Target, a chemotaxis phosphatase CheX-like domain-containing protein from Betaproteobacteria (the sequence may be one domain of it): MATLNETDLKLFVDSIRTYLKVTTRQEPQITSAFLGTEDLEGFEFNGIVTFSGSHNGHVVVSMPARLVREILLLQHETDLRDSNLLDAVGEIANTLAGNARKSLGSELDISVPVKVQGLNGIKARVRKHPYVITLRWNHYEAMVCVDMDRRH
Starting design, an 81-residue minibinder: SAEEFRAVYRLHRKIRRAIWALKRQGGINEEEKERIRKMIMRLIRFYRRARDPTLKELIREYLEDLADDLGSDEIDRLIDR

Backbone model:
């Protein structure tokens, strides 16, 4: 019965907001935060980091191609192939997971990122009712999904 | 400058990819560890030279990311110098 508490959810909200603000110089608008359903559908590019140790679960960063492309262009990237878009969302997921580990303690282990292309990428990783953070950045929507359970 | 931002973005991505490759190998390649350390020292030099506060903030965030990736406070000690 481990429910993601308000402090833990705020951690991920603050992390994605800070990431986009610092790396692109454009702050996103967090548009909602809610408990999702099993039928949740995200965007085409998904970066996934798995939690183990003190917590089990994962974080998913889900973004449409145009958003990821704009982030890469702001970073002076010339390679806009789908493989580099996937790498980019994996990098973002890794940053969010690393921030979680920093805040929740060294007993939280995080995986190297896994990258999944397709609208069903979230379903492959989420077990029940993930916490869903939606945001808007530069007119594009994106999603961060968090599914974490404390082991003790 | 724009040149400094570009160099910092590129270096950070290069370091992060090298760390992930090392982790997939089980973390035992000492030559790769030394290469990563040298690249992090280059990023720290960018931090120390940076006069633009926006650039300093970016580099600080990147160094914190890398410290999390490595599970080490060695980077934090180097920043304080």
């Amino acid at each position: 019965m481990a429910t993601l508490n308000e402090t833990d959810l705020k951690l991920f909200v603050d992390s994605i907001r800070t990431y986009l603000k610092v790396t692109t110089r454009q702050e996103p608008q967090i548009t909602s935060a809610f408990l999702g359903t099993e039928d949740l559908e995200g965007f085409e590019f998904n970066g996934i980091v798995t939690f183990s140790g003190s917590h089990n679960g994962h974080v998913v960063v889900s973004m449409p191609a145009r958003l990821v492309r704009e982030i890469l262009l702001l970073q002076h990237e010339t390679d806009l192939r789908d493989s580099n878009l996937l790498d980019a969302v994996g990098e973002i997921a890794n940053t969010l997971a690393g921030n979680a580990r920093k805040s929740l303690g060294s007993e939280l282990d995080i995986s190297v990122p896994v990258k999944v292309q397709g609208l069903n990428g979230i379903k492959a990783r989420v077990r029940k009712h993930p916490y869903v953070i939606t945001l808007r950045w530069n007119h594009y929507e994106a999603m961060v999904c968090v599914d974490m359970d404390r082991r003790h | 400058s724009a040149e400094e931002f570009r160099a910092v973005y590129r270096l950070h991505r290069k370091i992060r990819r090298a760390i992930w490759a090392l982790k997939r190998q089980g973390g035992i390649n000492e030559e790769e560890k030394e290469r990563i350390r040298k690249m992090i020292m280059r990023l720290i030099r960018f931090y120390r030279r940076a006069r633009d506060p926006t650039l300093k903030e970016l580099i600080r965030e990147y160094l914190e990311d890398l410290a999390d990736d490595l599970g080490s406070d060695e980077i934090d000690r180097l920043i304080d110098r």

Every structure and every outcome described here is computed, not measured, and whether any of these designs binds in reality is unknown. Each trial makes one mutation in the running best, the best-ranked design so far, and compares the result with it.

The target site is built mostly from helices. One helical stretch supplies Tyr19, Val22 and Thr23, another Leu72 and Gln75, and a longer one runs from Asn84 to Lys102. Loops add Arg25, His76, Glu77, Thr78, Val112 and Pro113. The surface is mixed in character: Glu77, Asp87 and Glu91 are acidic, Arg25, Arg101 and Lys102 are basic, and Tyr19, Val22, Leu72 and Val112 offer greasy patches.

The binder meets this site with its helices 1 and 3. In the starting model, helix 1 lays Phe5, Arg6 and Tyr9 near the target's Arg25, Gln75 and His76, sets Arg13, Arg16 and Arg17 among the acidic residues, and ends with Trp20 and Lys23 near Val112. Helix 3 places Thr54, Glu57, Leu58 and Glu61 by Arg25, Val22 and Thr23, and Glu64, Asp65 and Asp68 by the far end of the target's long helix.

Trial 1 is His12 to Tyr, in binder helix 1. In the starting design, His12 has no steady contact with the target. It is His12 to Tyr whose consequences for binding are reported here: predicted binding improves, by a plain margin, and Tyr12 is carried forward. The new side chain only grazes the target's Thr95. Elsewhere, Ala2 and Phe5 now lie against His76 and Tyr9 reaches Leu72, while the salt bridges from Arg13 to Glu77 and from Glu64 to Lys102 disappear. The larger aromatic side chain may help by offering more surface, but its own light contact does not fully explain the gain.

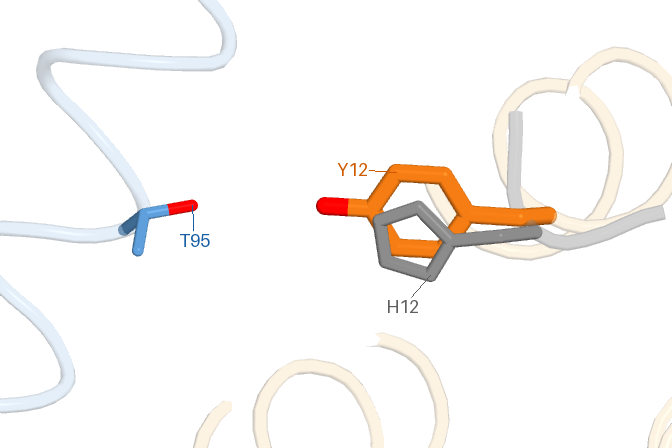
Close-up of His12 to Tyr, with the old side chain in gray, the new one in orange and the target's Thr95 in blue. Only one of the repeated predictions is pictured each time, with dashes for its possible hydrogen bonds; the text goes by what most predictions agree on, which may be fewer bonds.

Trial 2 is Tyr9 to Val, also in helix 1. In the running best, Tyr9 rests against the target's Leu72, Gln75 and Glu77. The sequence containing Tyr9 to Val is predicted to bind the target much more loosely, and the running best keeps Tyr9. The model finds no dependable placement for the variant, so no new contacts can be read from it. A likely reason is that valine is too small to cover the area the tyrosine ring covers.

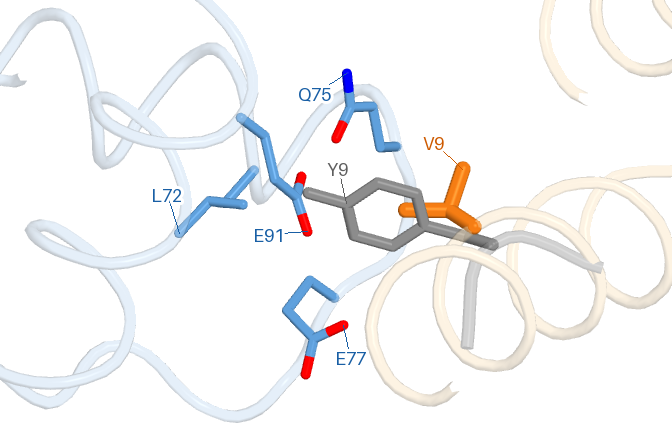
Close-up of Tyr9 to Val, with the target's Leu72, Gln75, Glu77 and Glu91.

Trial 3 is Glu61 to Val, in helix 3. Glu61 lies against the target's Val22. Glu61 to Val leaves the predicted hold of the binder on the target, versus the running best, about as it was, and the mutation is not carried forward. Val61 touches the same single residue, Val22. Valine is the better match in polarity, but it is small, which may be why the exchange brings no visible gain.

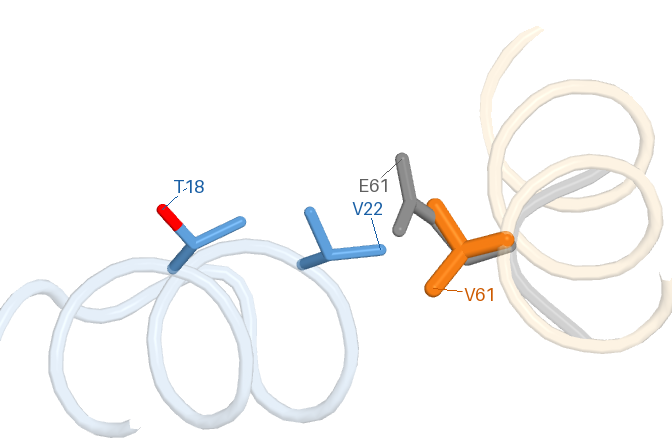
Close-up of Glu61 to Val, with the target's Thr18 and Val22.

Trial 4 is Lys23 to Met, near the end of helix 1. Lys23 makes only a light contact with the target's Val112. What happens to predicted binding with Lys23 to Met is that it goes down, and by a large margin; Lys23 stays. The variant has no trustworthy modelled position on the target. The mutation removes a positive charge, but the slight contact that Lys23 makes does not explain so large a loss.

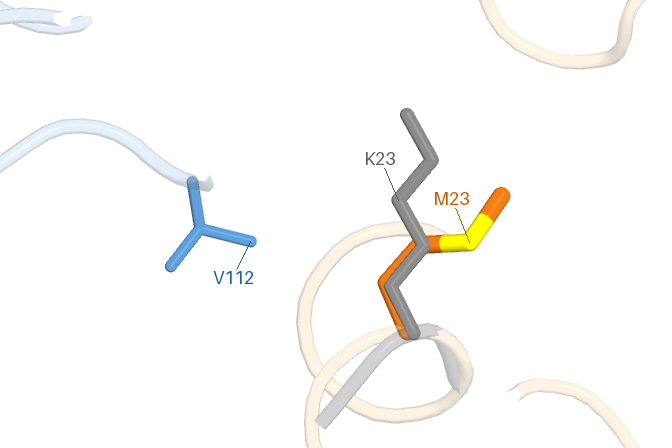
Close-up of Lys23 to Met, the variant laid onto the earlier design's pose, with the target's Val112.

Trial 5 is Arg6 to His, in the first turns of helix 1. The side chain of Arg6 hydrogen-bonds to the backbone of the target's His76 and also lies against that residue. Arg6 to His appears, in the prediction, to impair binding to the target severely, and the running best keeps Arg6. No reliable arrangement of the variant emerges. Histidine is shorter than arginine and may fail to keep the contact with His76.

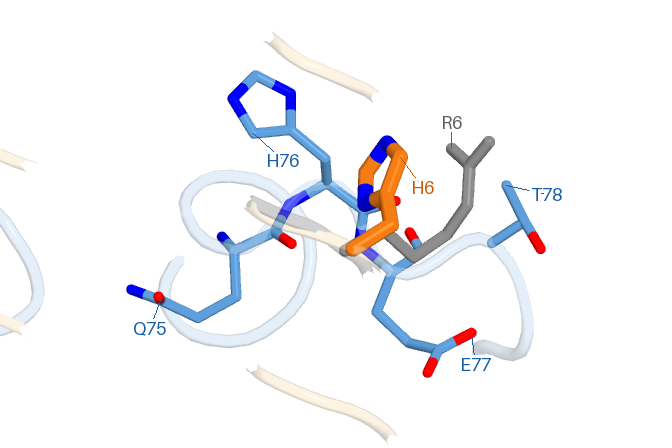
Close-up of Arg6 to His, the variant laid onto the earlier design's pose, with the target's Gln75, His76, Glu77 and Thr78.

Trial 6 is Tyr9 to Ser, at the position already examined in trial 2. Tyr9 still covers the target's Leu72, Gln75 and Glu77. With Tyr9 to Ser in place, predicted binding to the target is far weaker than for the running best, which is left unchanged. Again the model cannot place the variant with confidence. Serine keeps a hydroxyl group but has no ring, so the result fits the idea that the aromatic bulk at position 9 matters.

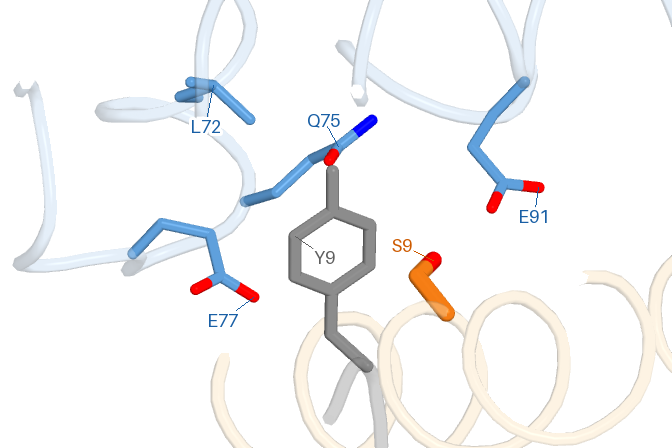
Close-up of Tyr9 to Ser, with the target's Leu72, Gln75, Glu77 and Glu91.

Trial 7 is Lys23 to Ile, at the position of trial 4. The old residue is the same lysine, lightly touching the target's Val112. It is Lys23 to Ile whose consequences for binding are reported here: predicted binding worsens, again by a large margin, and Lys23 stays. This variant, too, lacks a believable pose. Isoleucine and methionine are both uncharged and greasy, and both fare badly here, yet the contacts of Lys23 still do not show why.

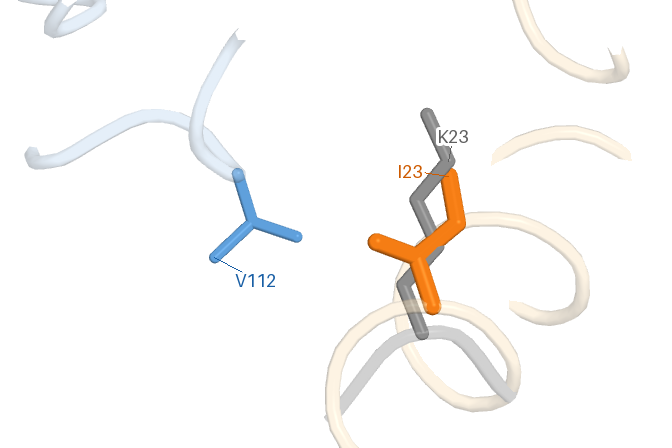
Close-up of Lys23 to Ile, the variant laid onto the earlier design's pose, with the target's Val112.

Trial 8 is Asp65 to Asn, in helix 3. Asp65 hydrogen-bonds to the target's Thr95 and lies against it. The sequence containing Asp65 to Asn is predicted to bind the target much more tightly, and Asn65 joins Tyr12 in the running best. Asn65 itself has only light contacts, with Glu91, Thr95 and Asn99. Around it, Tyr12 now hydrogen-bonds to Glu91 and lies against it, and Arg13 settles on Asp87, while Arg13 and Arg17 give up their salt bridges with Glu91. Asparagine is close to aspartate in size but uncharged, so one plausible reason is that a negative charge no longer sits near the acidic Glu91.

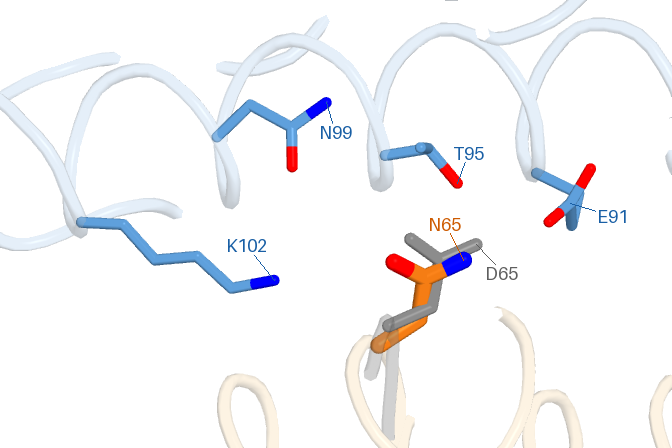
Close-up of Asp65 to Asn, with the target's Glu91, Thr95, Asn99 and Lys102.

Trial 9 is Thr54 to Arg, near the start of the contacting part of helix 3. Thr54 lies against the target's Arg25. Thr54 to Arg leaves the predicted hold of the binder on the target, versus the running best, about as it was, and Thr54 is retained. Arg54 gains a hydrogen bond to the backbone of Thr23 and still touches Arg25, but it brings a second positive charge close to that residue. The new bond and the repulsion may roughly cancel.

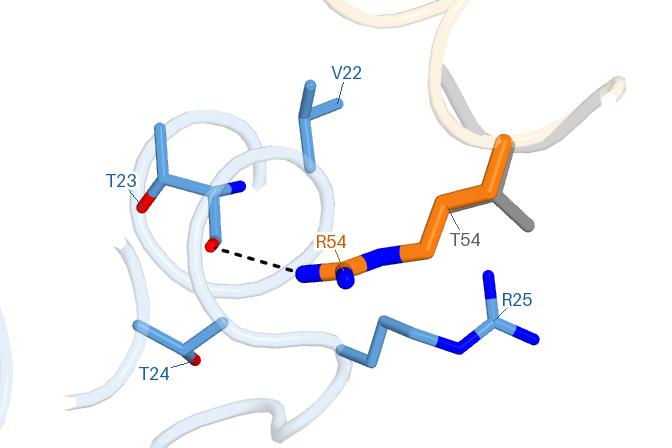
Close-up of Thr54 to Arg, with the target's Val22, Thr23, Thr24 and Arg25.

Trial 10 is Asp68 to Asn, one turn further along helix 3 than position 65. Asp68 lightly touches the target's Gly98, Arg101 and Lys102. What happens to predicted binding with Asp68 to Asn is that it stays about where it was, and the running best keeps Asp68. Asn68 rests against Gly98. The two side chains are similar in size, and the light contacts of Asp68 suggest that little depended on its charge.

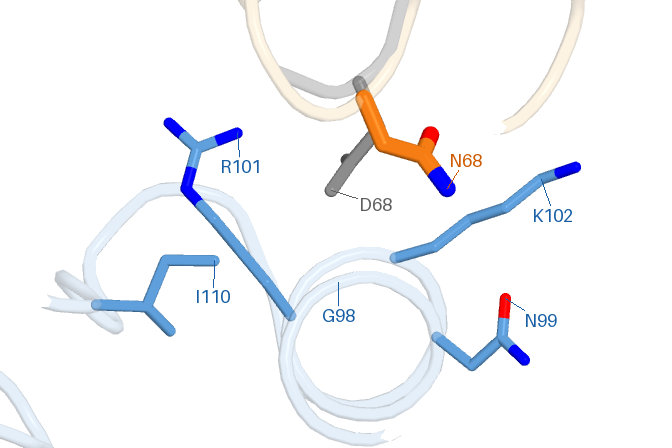
Close-up of Asp68 to Asn, with the target's Gly98, Asn99, Arg101, Lys102 and Ile110.

Trial 11 is Asp69 to Glu, the next residue in helix 3. The side chain of Asp69 hydrogen-bonds to the target's Asn94. Asp69 to Glu appears, in the prediction, to impair binding to the target severely, and Asp69 is kept. Glu69 only brushes Asn94. Further away, Tyr9 loses its contact with Glu77, Tyr12 its hydrogen bond to Glu91, and Arg16 its salt bridge with Glu91. The charge is unchanged, so the extra length of glutamate is the likelier cause.

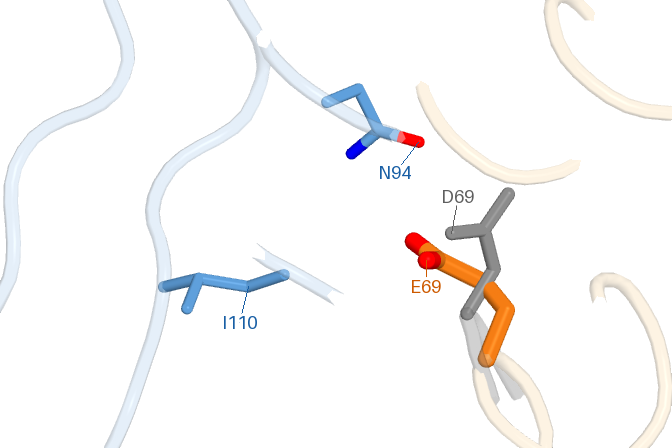
Close-up of Asp69 to Glu, with the target's Asn94 and Ile110.

Trial 12 is Arg10 to Gln, in helix 1. Arg10 forms a salt bridge with the target's Glu77 and a hydrogen bond to Thr78. With Arg10 to Gln in place, predicted binding to the target is far weaker than for the running best, which keeps Arg10. Gln10 still hydrogen-bonds to Glu77, and Arg13 gains a salt bridge with Glu91, but Tyr12 loses its contacts with Glu91 and Arg13 leaves Asp87. Glutamine is neutral and cannot replace the salt bridge, which probably accounts for part of the loss.

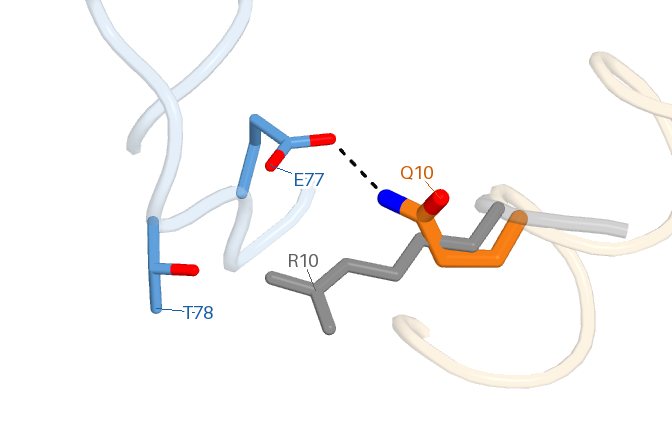
Close-up of Arg10 to Gln, with the target's Glu77 and Thr78.

Trial 13 is Tyr12 to Leu, at the position changed in trial 1. Tyr12 now hydrogen-bonds to the target's Glu91 and lies against it. It is Tyr12 to Leu whose consequences for binding are reported here: predicted binding worsens by a large margin, and Tyr12 remains. The model gives no pose that can be relied on. Leucine is greasy but has no polar group with which to hydrogen-bond to Glu91, a likely contributor to the loss.

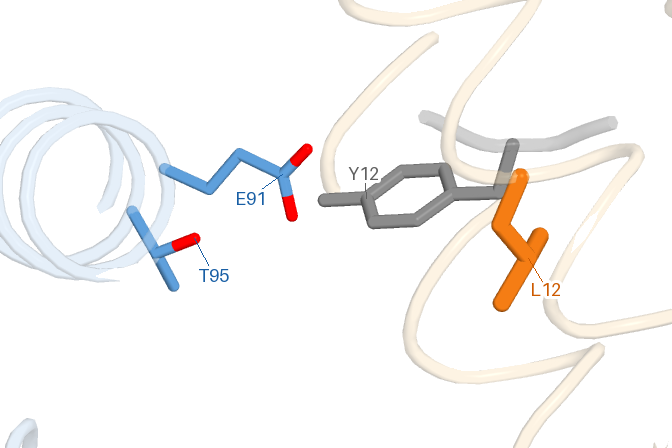
Close-up of Tyr12 to Leu, with the target's Glu91 and Thr95.

Trial 14 is Arg10 to Glu, at the position of trial 12. Arg10 holds the same salt bridge with the target's Glu77 and hydrogen bond to Thr78. The sequence containing Arg10 to Glu is predicted to bind the target much more loosely, and Arg10 is kept. The variant's placement is too uncertain to interpret. Reversing the charge would set glutamate against the acidic Glu77, where repulsion is expected.

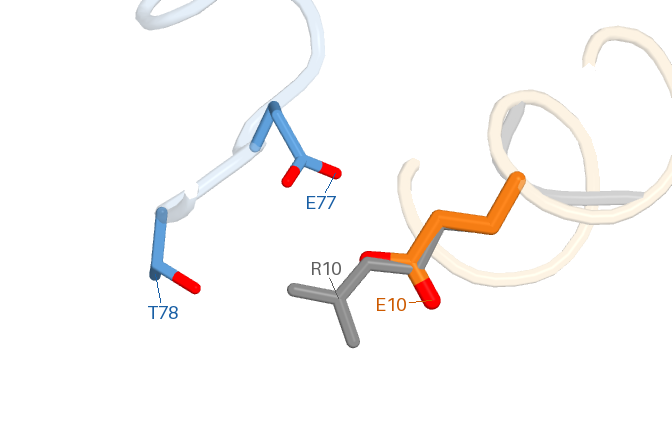
Close-up of Arg10 to Glu, the variant laid onto the earlier design's pose, with the target's Glu77 and Thr78.

Trial 15 is Glu61 to Phe, at the helix 3 position of trial 3. Glu61 lies against the target's Val22. Glu61 to Phe leaves the predicted hold of the binder on the target, versus the running best, plainly tighter, and Phe61 is carried forward with Tyr12 and Asn65. Phe61 covers Tyr19, Val22 and Thr23. Glu57 also gains a salt bridge with Arg25 and Asn65 rests more firmly on Thr95, while Arg16 loses a hydrogen bond to the backbone of Glu91. The large aromatic side chain probably helps by covering more of this patch than glutamate does.

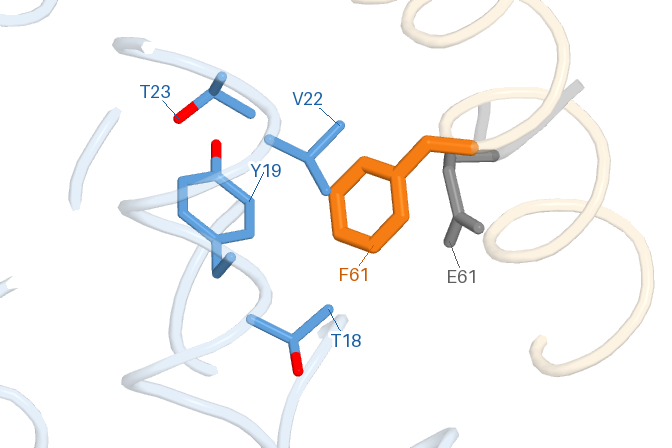
Close-up of Glu61 to Phe, with the target's Thr18, Tyr19, Val22 and Thr23.

Trial 16 is Thr54 to Arg, the mutation of trial 9 now made beside Phe61. Thr54 again lies against the target's Arg25. What happens to predicted binding with Thr54 to Arg is that it stays about where it was, and Thr54 is retained. Arg54 forms the same hydrogen bond to the backbone of Thr23 and again sits close to the like-charged Arg25. The same balance of gain and repulsion is a reasonable reading.

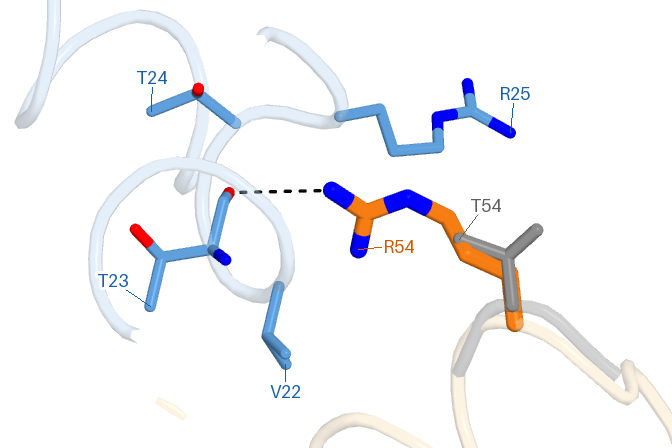
Close-up of Thr54 to Arg in the design carrying Phe61, with the target's Val22, Thr23, Thr24 and Arg25.

Trial 17 is Asp68 to Asn, repeating trial 10 in the newer design. Asp68 now lies against the target's Gly98 and Lys102, and its backbone hydrogen-bonds to Arg101. Asp68 to Asn appears, in the prediction, to have about no effect on binding to the target, and Asp68 is kept. Asn68 stays against Gly98 and Lys102 and hydrogen-bonds to Asn99. That new bond may make up for the lost charge.

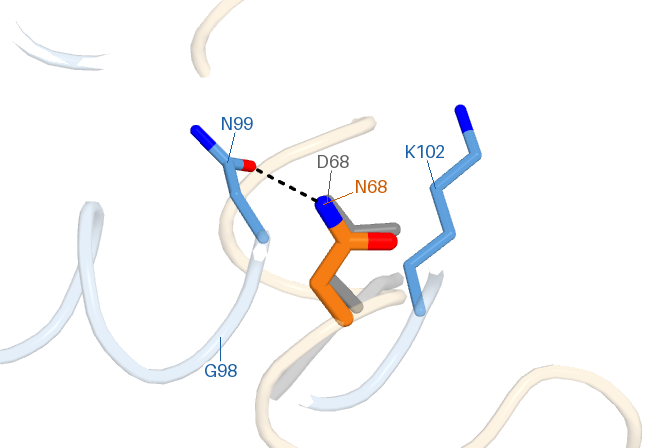
Close-up of Asp68 to Asn in the design carrying Phe61, with the target's Gly98, Asn99 and Lys102.

The overall best is the design from trial 15, which differs from the start by His12 to Tyr, Asp65 to Asn and Glu61 to Phe. It is predicted to bind far better than the starting design, and its modelled interface is a confident one.

Final design: SAEEFRAVYRLYRKIRRAIWALKRQGGINEEEKERIRKMIMRLIRFYRRARDPTLKELIRFYLENLADDLGSDEIDRLIDR

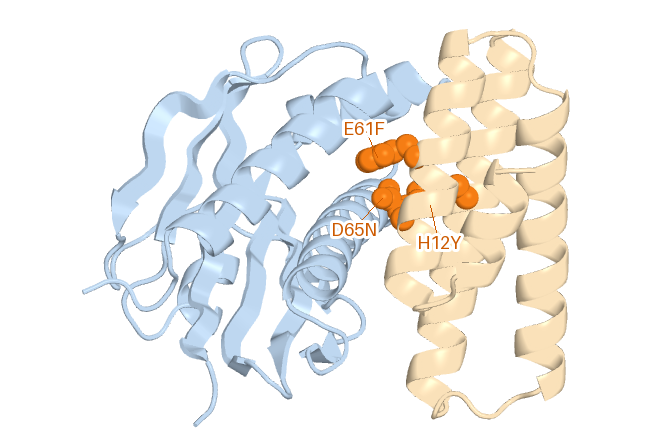
The whole final complex, with the target in pale blue, the binder in pale orange and the side chains that differ from the start as orange spheres.

For this target, the predictions favor a binder whose helix 1 carries aromatic and positively charged side chains in set places. Position 9 wants tyrosine over Leu72, Gln75 and Glu77, since both small replacements, valine and serine, fare far worse. Position 12 also favors tyrosine, which ranks above histidine and far above leucine; an aromatic ring with a polar group suits the neighborhood of Glu91. Position 10 wants arginine facing Glu77 and Thr78, and neither a neutral nor an acidic side chain serves there. Position 6 favors arginine beside His76, though only histidine is tried against it. Position 23 favors lysine over methionine and isoleucine, for reasons the contacts leave open.

On helix 3, position 61 favors a large aromatic side chain over Tyr19, Val22 and Thr23. Valine, tried in an earlier design, gives no clear change, so losing the glutamate's charge does not seem to be enough by itself. Position 65 favors neutral asparagine over aspartate near Glu91 and Thr95, and position 69 favors aspartate over the longer glutamate. Positions 54 and 68 are tolerant of the one replacement tried at each.

Arg13, Arg16, Arg17 and Trp20 also make many of the final contacts, with the target's acidic residues, Asn94, Val112 and Pro113 among them, but no trial changes them, so their importance is inferred from the model alone. What the predictions advise against is shrinking the ring at position 9, removing or reversing the charge at position 10, trading Lys23 for a greasy side chain, and lengthening the acidic side chain at position 69.